Scientist: The target is the ECF RNA polymerase sigma-E factor from Myxococcota.

Target sequence: MSDAQLLRAWADGDKRAGEQLFERHFEAIARFFRNKLPADTQHEDLIQQTFLGCVEARDRFRGDSSFRSFLYAIAHNQLAKHWRSRSRDRVDLKSVSAFDLDPSPSAALARDQDQHQLLLALRRIPLDSQVALELHYWEAMTAAEIGEVLGVPLGTAKTRLRRAKQLLEAELRALDGGLRVEPTGTRLDTWARELKDALFEDPT

Starting nanobody, numbered sequentially: QLQLVESGGGLVQAGGSLRLSCTASGSPSRMGWFRQGPGKEREFVAYILVGSGFTYYADSVKGRFTISRDNAKNTLYLQMNSLKSEDTAVYYCAADEYFQFKWDVWGKGTRVTVSS

This is the structural model for those sequences.
Amino acid sequence: MSDAQLLRAWADGDKRAGEQLFERHFEAIARFFRNKLPADTQHEDLIQQTFLGCVEARDRFRGDSSFRSFLYAIAHNQLAKHWRSRSRDRVDLKSVSAFDLDPSPSAALARDQDQHQLLLALRRIPLDSQVALELHYWEAMTAAEIGEVLGVPLGTAKTRLRRAKQLLEAELRALDGGLRVEPTGTRLDTWARELKDALFEDPT
Amino acid sequence: QLQLVESGGGLVQAGGSLRLSCTASGSPSRMGWFRQGPGKEREFVAYILVGSGFTYYADSVKGRFTISRDNAKNTLYLQMNSLKSEDTAVYYCAADEYFQFKWDVWGKGTRVTVSS
Repeated sequence: MSDAQLLRAWADGDKRAGEQLFERHFEAIARFFRNKLPADTQHEDLIQQTFLGCVEARDRFRGDSSFRSFLYAIAHNQLAKHWRSRSRDRVDLKSVSAFDLDPSPSAALARDQDQHQLLLALRRIPLDSQVALELHYWEAMTAAEIGEVLGVPLGTAKTRLRRAKQLLEAELRALDGGLRVEPTGTRLDTWARELKDALFEDPT
Repeated sequence: QLQLVESGGGLVQAGGSLRLSCTASGSPSRMGWFRQGPGKEREFVAYILVGSGFTYYADSVKGRFTISRDNAKNTLYLQMNSLKSEDTAVYYCAADEYFQFKWDVWGKGTRVTVSS
């Protein structure tokens, strides 16, 4: 069954369709939250609220975008709600990073120093920039799909993705102290894609 | 009404192992374990989707705890290995009967004490 068929069946009371849709997309949504929340946050509630929000918002899913884009847009809303509820200040995901909001040491699982630095750098760029880069590299989403997640036109999504790469490069340079091999173009893309495996695989 | 009864709690030394059981009077969509340590809020430990066997663990227990279910007996298990003092808590079995992301049914809990 397609994602759209499972969603309709779940919304109509078929709990097994809901279980199948949840299991199909669980790891991707868990990845979405992994490096963008406080280090001691249990992600379980946000994952669950994302899938529940998917059912509640089903009438807005018209099939002119992918189910993944729809699901990630809901996850993005849950991320924003989470940080706004924890902060006394207004939280604008376009301008604040996870590190700005919680400078606690990262609990990220990295296999080497370069991967660790990349995880730290990702937490230091604005959250919407982090979302855009991680969806691009880890989930192979197009700029059009990322635009749908962030609620912006395609041209804006392309510009934001380019700027997000520049911000990430700047953070890597700042963390390294200027002595590391410069991540450029293809090299940065390669490192970011490889980091997915380090972040979500058991070391043993 | 779905009912959950935990058992298997007790006193154990750090580094030891303990297995908790939870007998259910039916077959909900999800079953899980939560715990509440002294002076702390209840926290998620692990859950299983009854139909598929899909499991999910809190980071604090991943690799040390194993959740499983015997479908014939409607019994949920939590195998706890490499126990630490911070694992000391009352452990609760919970169920989400209709996959609505609400833990609507709770057991009374079973106490686990890990001594050093």

All structures and effects on binding discussed here are computed, not measured.

What does Pro28Glu do in the binder's CDR1 loop?

Colleague: It is expected to leave affinity about the same. Proline only grazes target Lys15, and glutamate merely brushes target Lys15 and Arg16 without forming a salt bridge. Elsewhere, binder Arg30 loses its salt bridge to target Glu44. The starting design remains the best design so far.

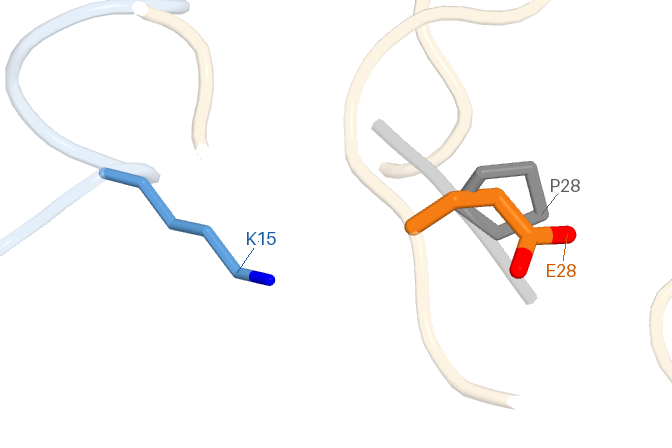
Pro28Glu beside target Lys15, with the old side chain gray, the new one orange and target residues blue. In every panel, a dashed line is a polar contact in that particular model; only those that persist from model to model count as bonds in the text.

Scientist: What about Ser52Ile, in CDR2?

Colleague: That mutant is expected to reduce affinity. Serine hydrogen-bonds to target Glu23, whereas isoleucine rests against target Glu23 and Phe26 with no hydroxyl to offer the acid. Binder Arg30 and Tyr47 also lose their contacts around target Glu44, so the cost may not be purely local. Serine stays.

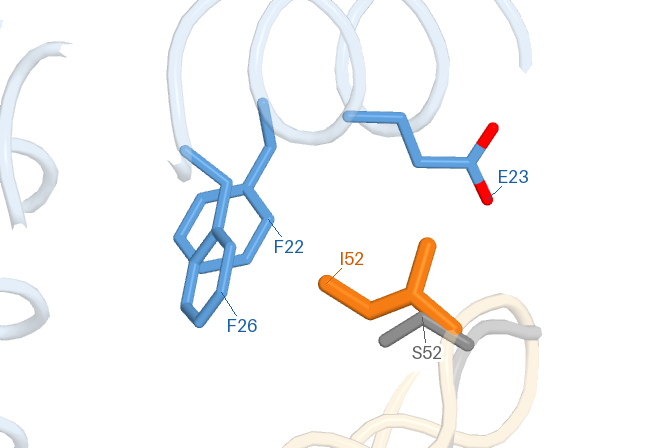
Ser52Ile with target Phe22, Glu23 and Phe26, the old binder laid onto the new pose.

Scientist: And Phe101Gln, in CDR3?

Colleague: A large reduction in affinity is expected. The binder's phenylalanine sits among target Trp10, Phe22, Gln48 and Phe51, a mostly aromatic patch. With glutamine, the binder cannot be placed reliably on the target. A polar amide is probably a poor substitute for a ring in those surroundings.

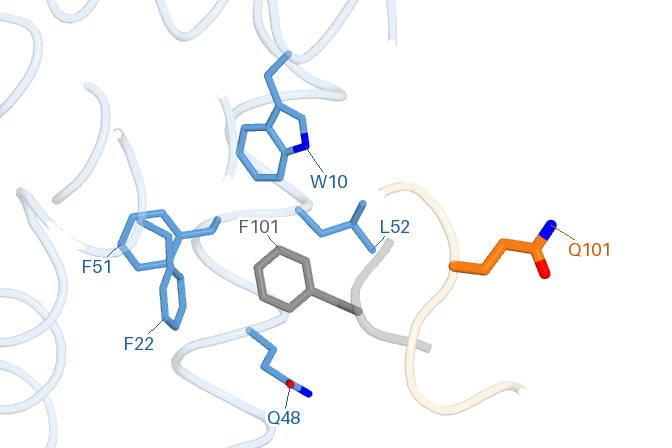
Phe101Gln laid onto the earlier design's pose, with target Trp10, Phe22, Gln48, Phe51 and Leu52.

Scientist: How does Arg30Gln fare, at the end of CDR1?

Colleague: It is expected to enhance affinity, making this the best design so far. Arginine has a salt bridge to target Glu44 and a hydrogen bond to target Gln48, while glutamine has no lasting partner. Binder Tyr56 gains a hydrogen bond to target His43, and binder Phe54 slips off target Phe22. These contacts do not readily explain the gain, but Gln30 is carried forward.

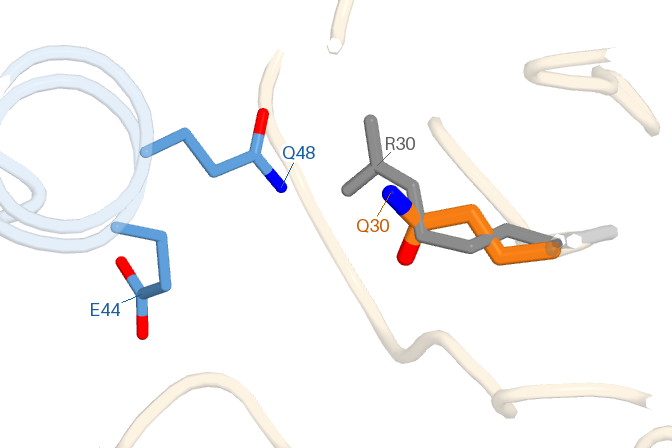
Arg30Gln with target Glu44 and Gln48.

Scientist: With Gln30 in place, what does Phe101Thr do?

Colleague: Affinity is expected to fall sharply. In the best design so far, the ring touches target Trp10, Phe22, Gln48, Phe51 and Leu52. The threonine mutant yields no trustworthy model of the complex, plausibly because a short, partly polar side chain cannot span that surface.

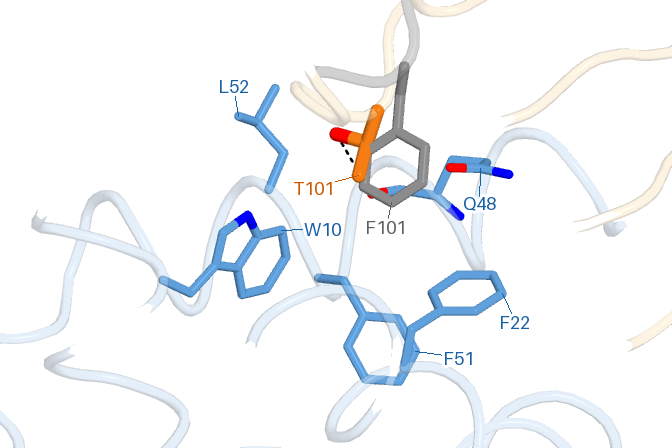
Phe101Thr with target Trp10, Phe22, Gln48, Phe51 and Leu52.

Scientist: Back in CDR2, what follows from Phe54Asn?

Colleague: This mutation is expected to reduce affinity greatly. The ring lies against target Glu23 and Phe26; asparagine hydrogen-bonds to the former but abandons the latter. Binder Tyr56 also shifts from target His43 and Glu44 toward Phe22. Even with another new hydrogen bond, from binder Glu43 to target Gln42, polar contacts apparently cannot make up for the lost packing.

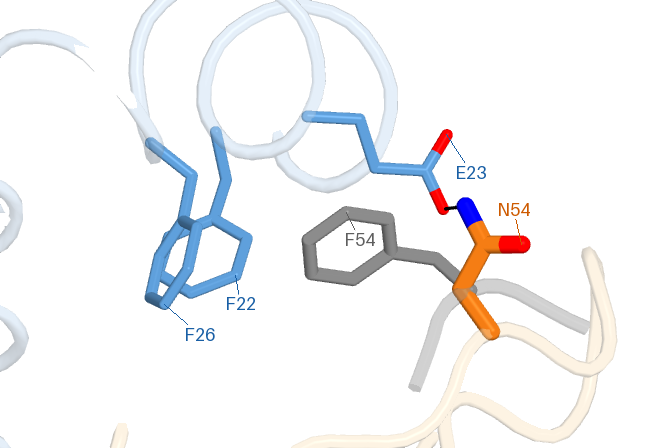
Phe54Asn with target Phe22, Glu23 and Phe26.

Scientist: Valine is nonpolar. How does Phe101Val compare?

Colleague: It too is expected to reduce affinity substantially. Valine keeps contact with target Trp10, Gln48 and Leu52 but misses Phe22 and Phe51. New contacts from binder Tyr47 to target Phe26 and binder Tyr56 to target Arg34 do not compensate. Together with glutamine and threonine, this suggests that the position needs the ring's size and shape as well as its hydrophobicity.

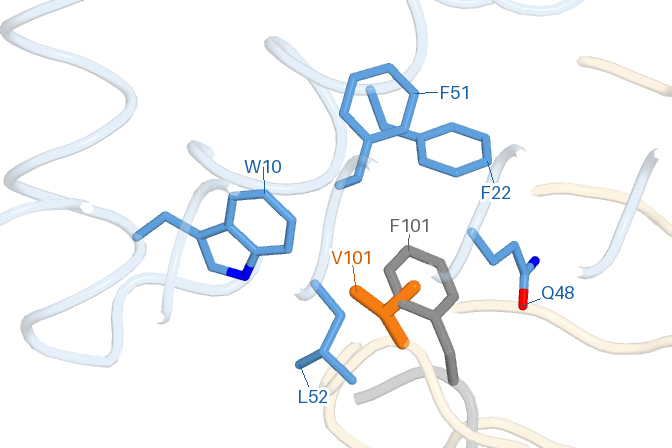
Phe101Val with target Trp10, Phe22, Gln48, Phe51 and Leu52.

Scientist: What does Ser52Ile do now that the binder carries Gln30?

Colleague: Here the expected reduction in affinity is large. Isoleucine cannot make serine's hydrogen bond to target Glu23, and this time no dependable binding arrangement emerges. Both backgrounds favor serine, presumably because a small hydrogen-bond donor suits the carboxylate better than a branched hydrocarbon does.

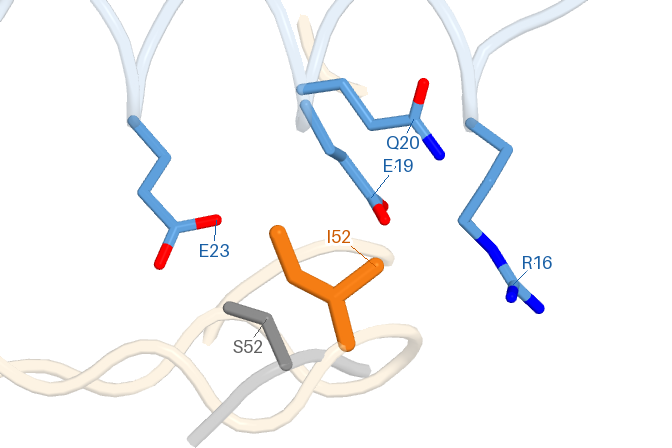
Ser52Ile with target Arg16, Glu19, Gln20 and Glu23.

Scientist: And Leu49Lys, which puts a positive charge into CDR2?

Colleague: Much lower affinity is expected. Leucine leans on target Glu19, so lysine might seem a natural partner, yet the mutant's position on the target is uncertain and no contacts can be trusted. Perhaps the site needs leucine's compact nonpolar shape and leaves a charged tip poorly accommodated.

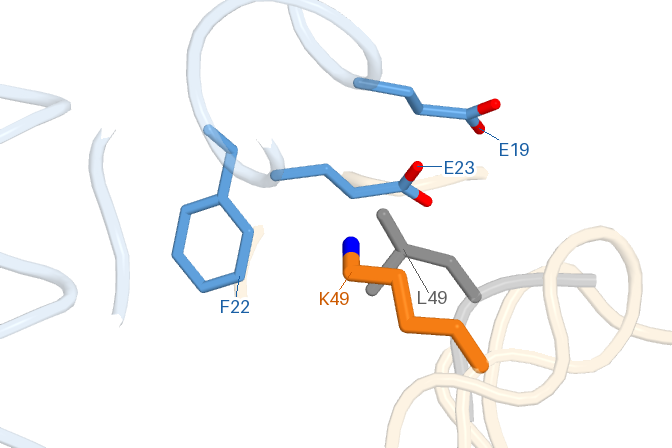
Leu49Lys with target Glu19, Phe22 and Glu23.

Scientist: What happens with Ser29Leu, in CDR1?

Colleague: It is expected to reduce affinity markedly. In this background, serine only skims target Lys15 and Glu19, while leucine settles against that lysine. Binder Trp103 loses a hydrogen bond to target Gln48, although binder Gln30 gains one and some packing appears elsewhere. A bulky hydrophobe may suit this charged spot poorly, but the contacts do not account for so large an effect.

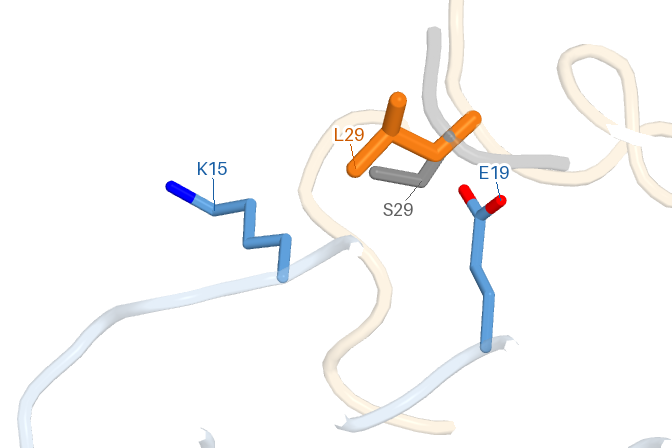
Ser29Leu with target Lys15 and Glu19.

Scientist: How about Tyr47Arg, on the strand leading into CDR2?

Colleague: Predicted affinity is essentially unchanged. Arginine preserves tyrosine's contact with target Phe22 and adds a salt bridge to target Glu44. The cost of stripping water from the charges and restraining a flexible side chain may cancel the attraction. The best design so far still carries only Arg30Gln.

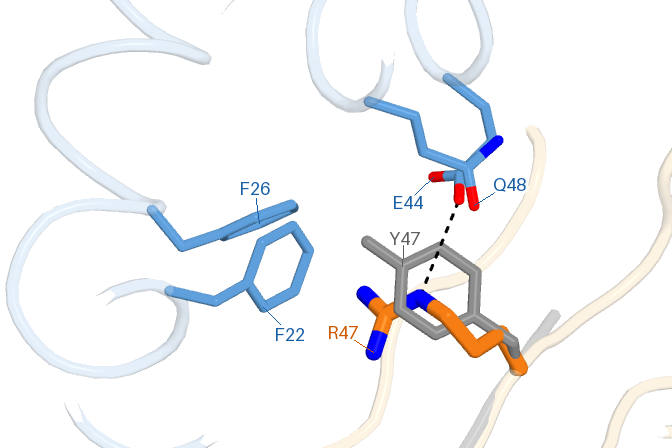
Tyr47Arg with target Phe22, Phe26, Glu44 and Gln48.

Scientist: On the other side of that loop, what does Tyr56Gly do?

Colleague: That is expected to reduce affinity. Tyrosine lies against target Phe26 and Glu44 and hydrogen-bonds to His43, and glycine keeps none of this. Binder Phe44 also loses its backbone hydrogen bond to target Gln42, and binder Asp59 its salt bridge to target Arg34. Some packing is gained elsewhere, but the tyrosine seems to steady this side of the interface.

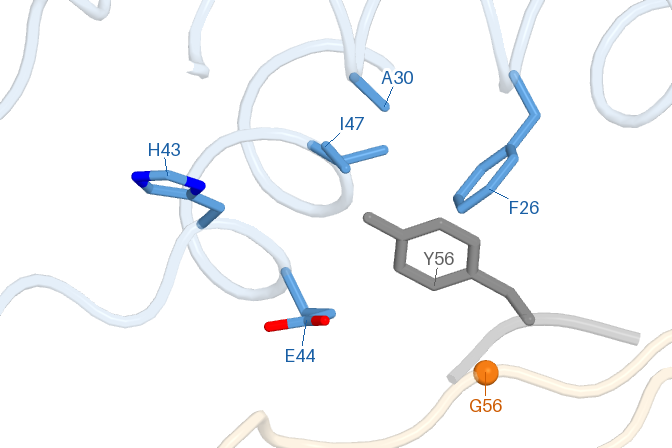
Tyr56Gly with target Phe26, Ala30, His43, Glu44 and Ile47.

Scientist: What is the effect of Tyr98Gln, in CDR3?

Colleague: No appreciable change in affinity is expected. Either side chain makes only glancing contact with target Lys15, so this ring probably contributes little to the interface. The mutation is not kept.

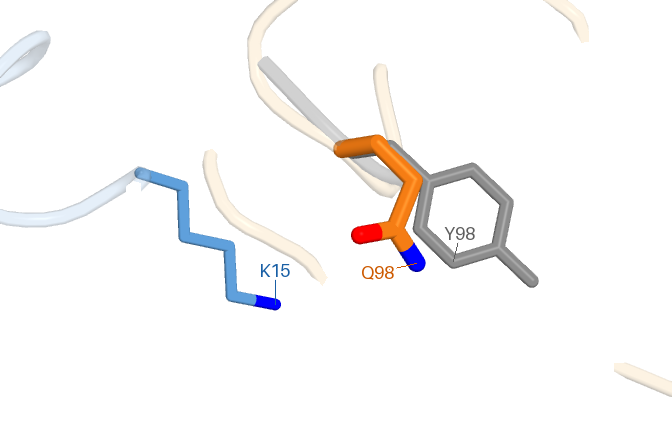
Tyr98Gln with target Lys15.

Scientist: And Gln100Gly, in the same loop?

Colleague: The mutant is expected to lose a great deal of affinity. Glutamine hardly reaches target Leu52, and glycine only brushes target Leu52 and Val55, so direct contacts explain little. However, neighboring binder Phe101 comes away from target Trp10. Glycine may loosen the backbone that positions the ring, a cost that extra packing by binder Leu49 and Phe54 does not seem to cover.

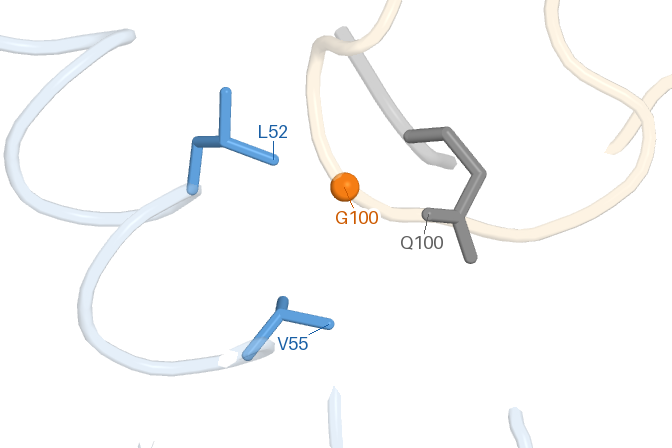
Gln100Gly with target Leu52 and Val55.

Scientist: Between those positions, what does Phe99Val do?

Colleague: It is expected to reduce affinity severely. The phenylalanine nestles against target Trp10, Gly18, Glu19 and Phe22, whereas the valine mutant has no convincing placement. Glycine leaves room on a helix surface, and a flat ring can probably fill the space over target Gly18 in a way that valine cannot.

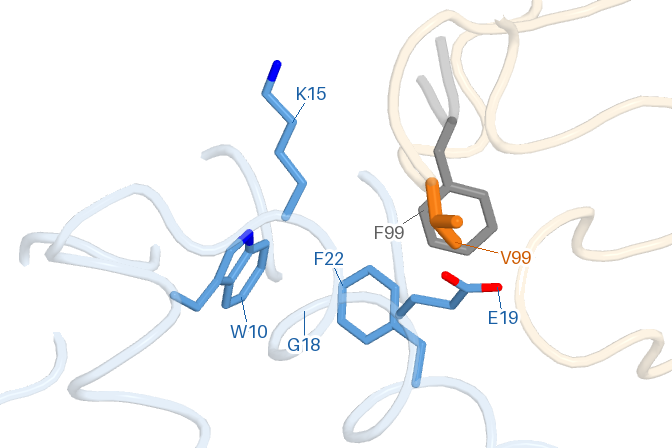
Phe99Val with target Trp10, Lys15, Gly18, Glu19 and Phe22.

Scientist: What comes of Tyr47Asn?

Colleague: This mutation is expected to enhance affinity, and it joins Arg30Gln in the best design so far. Asparagine gives up tyrosine's packing against target Phe22 and only grazes target Glu44 and Gln48. Binder Tyr56 now reaches target Phe22 and hydrogen-bonds to target Gln48 instead of His43, while binder Phe101 loses touch with target Phe51. The benefit may be indirect: a side chain shorter than tyrosine or arginine could give Tyr56 room to settle.

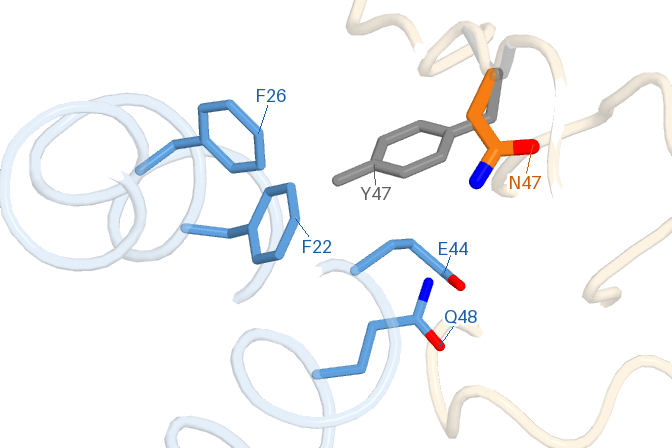
Tyr47Asn with target Phe22, Phe26, Glu44 and Gln48.

Scientist: On that background, how does Ser29Asp fare?

Colleague: A reduction in affinity is expected. Here serine hydrogen-bonds to target Glu19. Aspartate forms a salt bridge with target Lys15, but it also brings a negative charge close to that glutamate. Repulsion and the lost hydrogen bond probably outweigh the new pairing, and serine is retained.

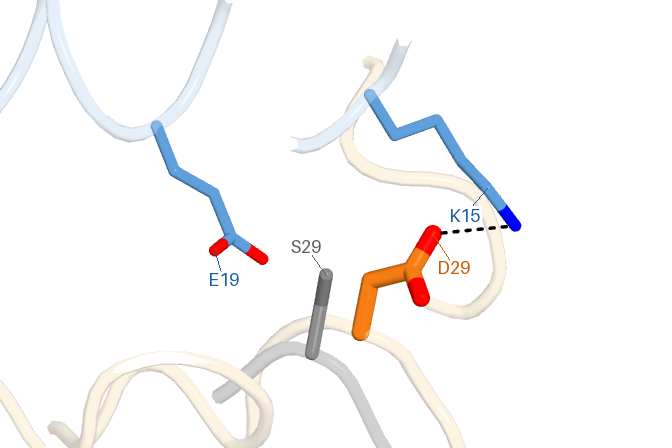
Ser29Asp with target Lys15 and Glu19.

Scientist: Which design is best overall?

Colleague: The one carrying Arg30Gln+Tyr47Asn. Together, these mutations are expected to enhance affinity greatly over the starting nanobody, and the interface is predicted with confidence.

Final sequence: QLQLVESGGGLVQAGGSLRLSCTASGSPSQMGWFRQGPGKEREFVANILVGSGFTYYADSVKGRFTISRDNAKNTLYLQMNSLKSEDTAVYYCAADEYFQFKWDVWGKGTRVTVSS

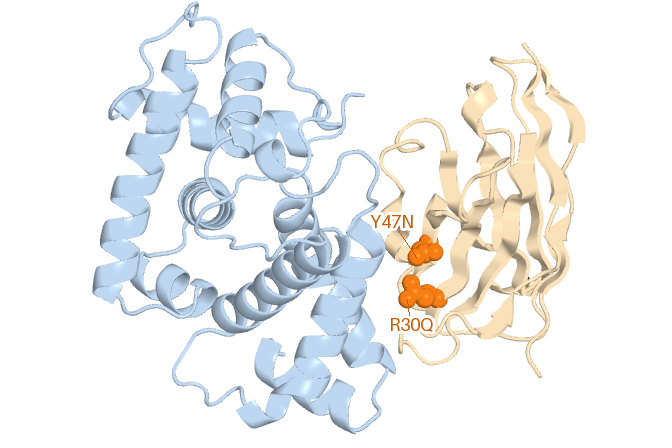
The whole final complex, with the target pale blue, the binder pale orange and the changed side chains, Gln30 and Asn47, as orange spheres.

Scientist: So what does this target want from a binder?

Colleague: The predictions favor aromatic cover for the helical surface around target Trp10, Phe22 and Phe26. Binder Phe99 and Phe101 share target Trp10 and Phe22, while binder Phe54 and Tyr56 meet target Phe26. Every smaller replacement tried at these positions lowers predicted affinity. Beside them, leucine is preferred to lysine at binder position 49, and glutamine to glycine at 100, possibly to preserve the loop's shape.

For target Glu19 and Glu23, the predictions favor small, neutral hydrogen-bond donors, binder Ser29 and Ser52. Bulky hydrophobes at either position, or an acid at 29, are best avoided. The final model also has a backbone hydrogen bond between binder Phe44 and target Gln42 and a salt bridge between binder Asp59 and target Arg34, though no mutant tests those positions directly.

At binder positions 30 and 47, neutral amides that make little contact themselves come out ahead. Adding a charge just because an opposite one lies nearby is not favored: none of the charged replacements here is expected to enhance affinity, even when a salt bridge forms.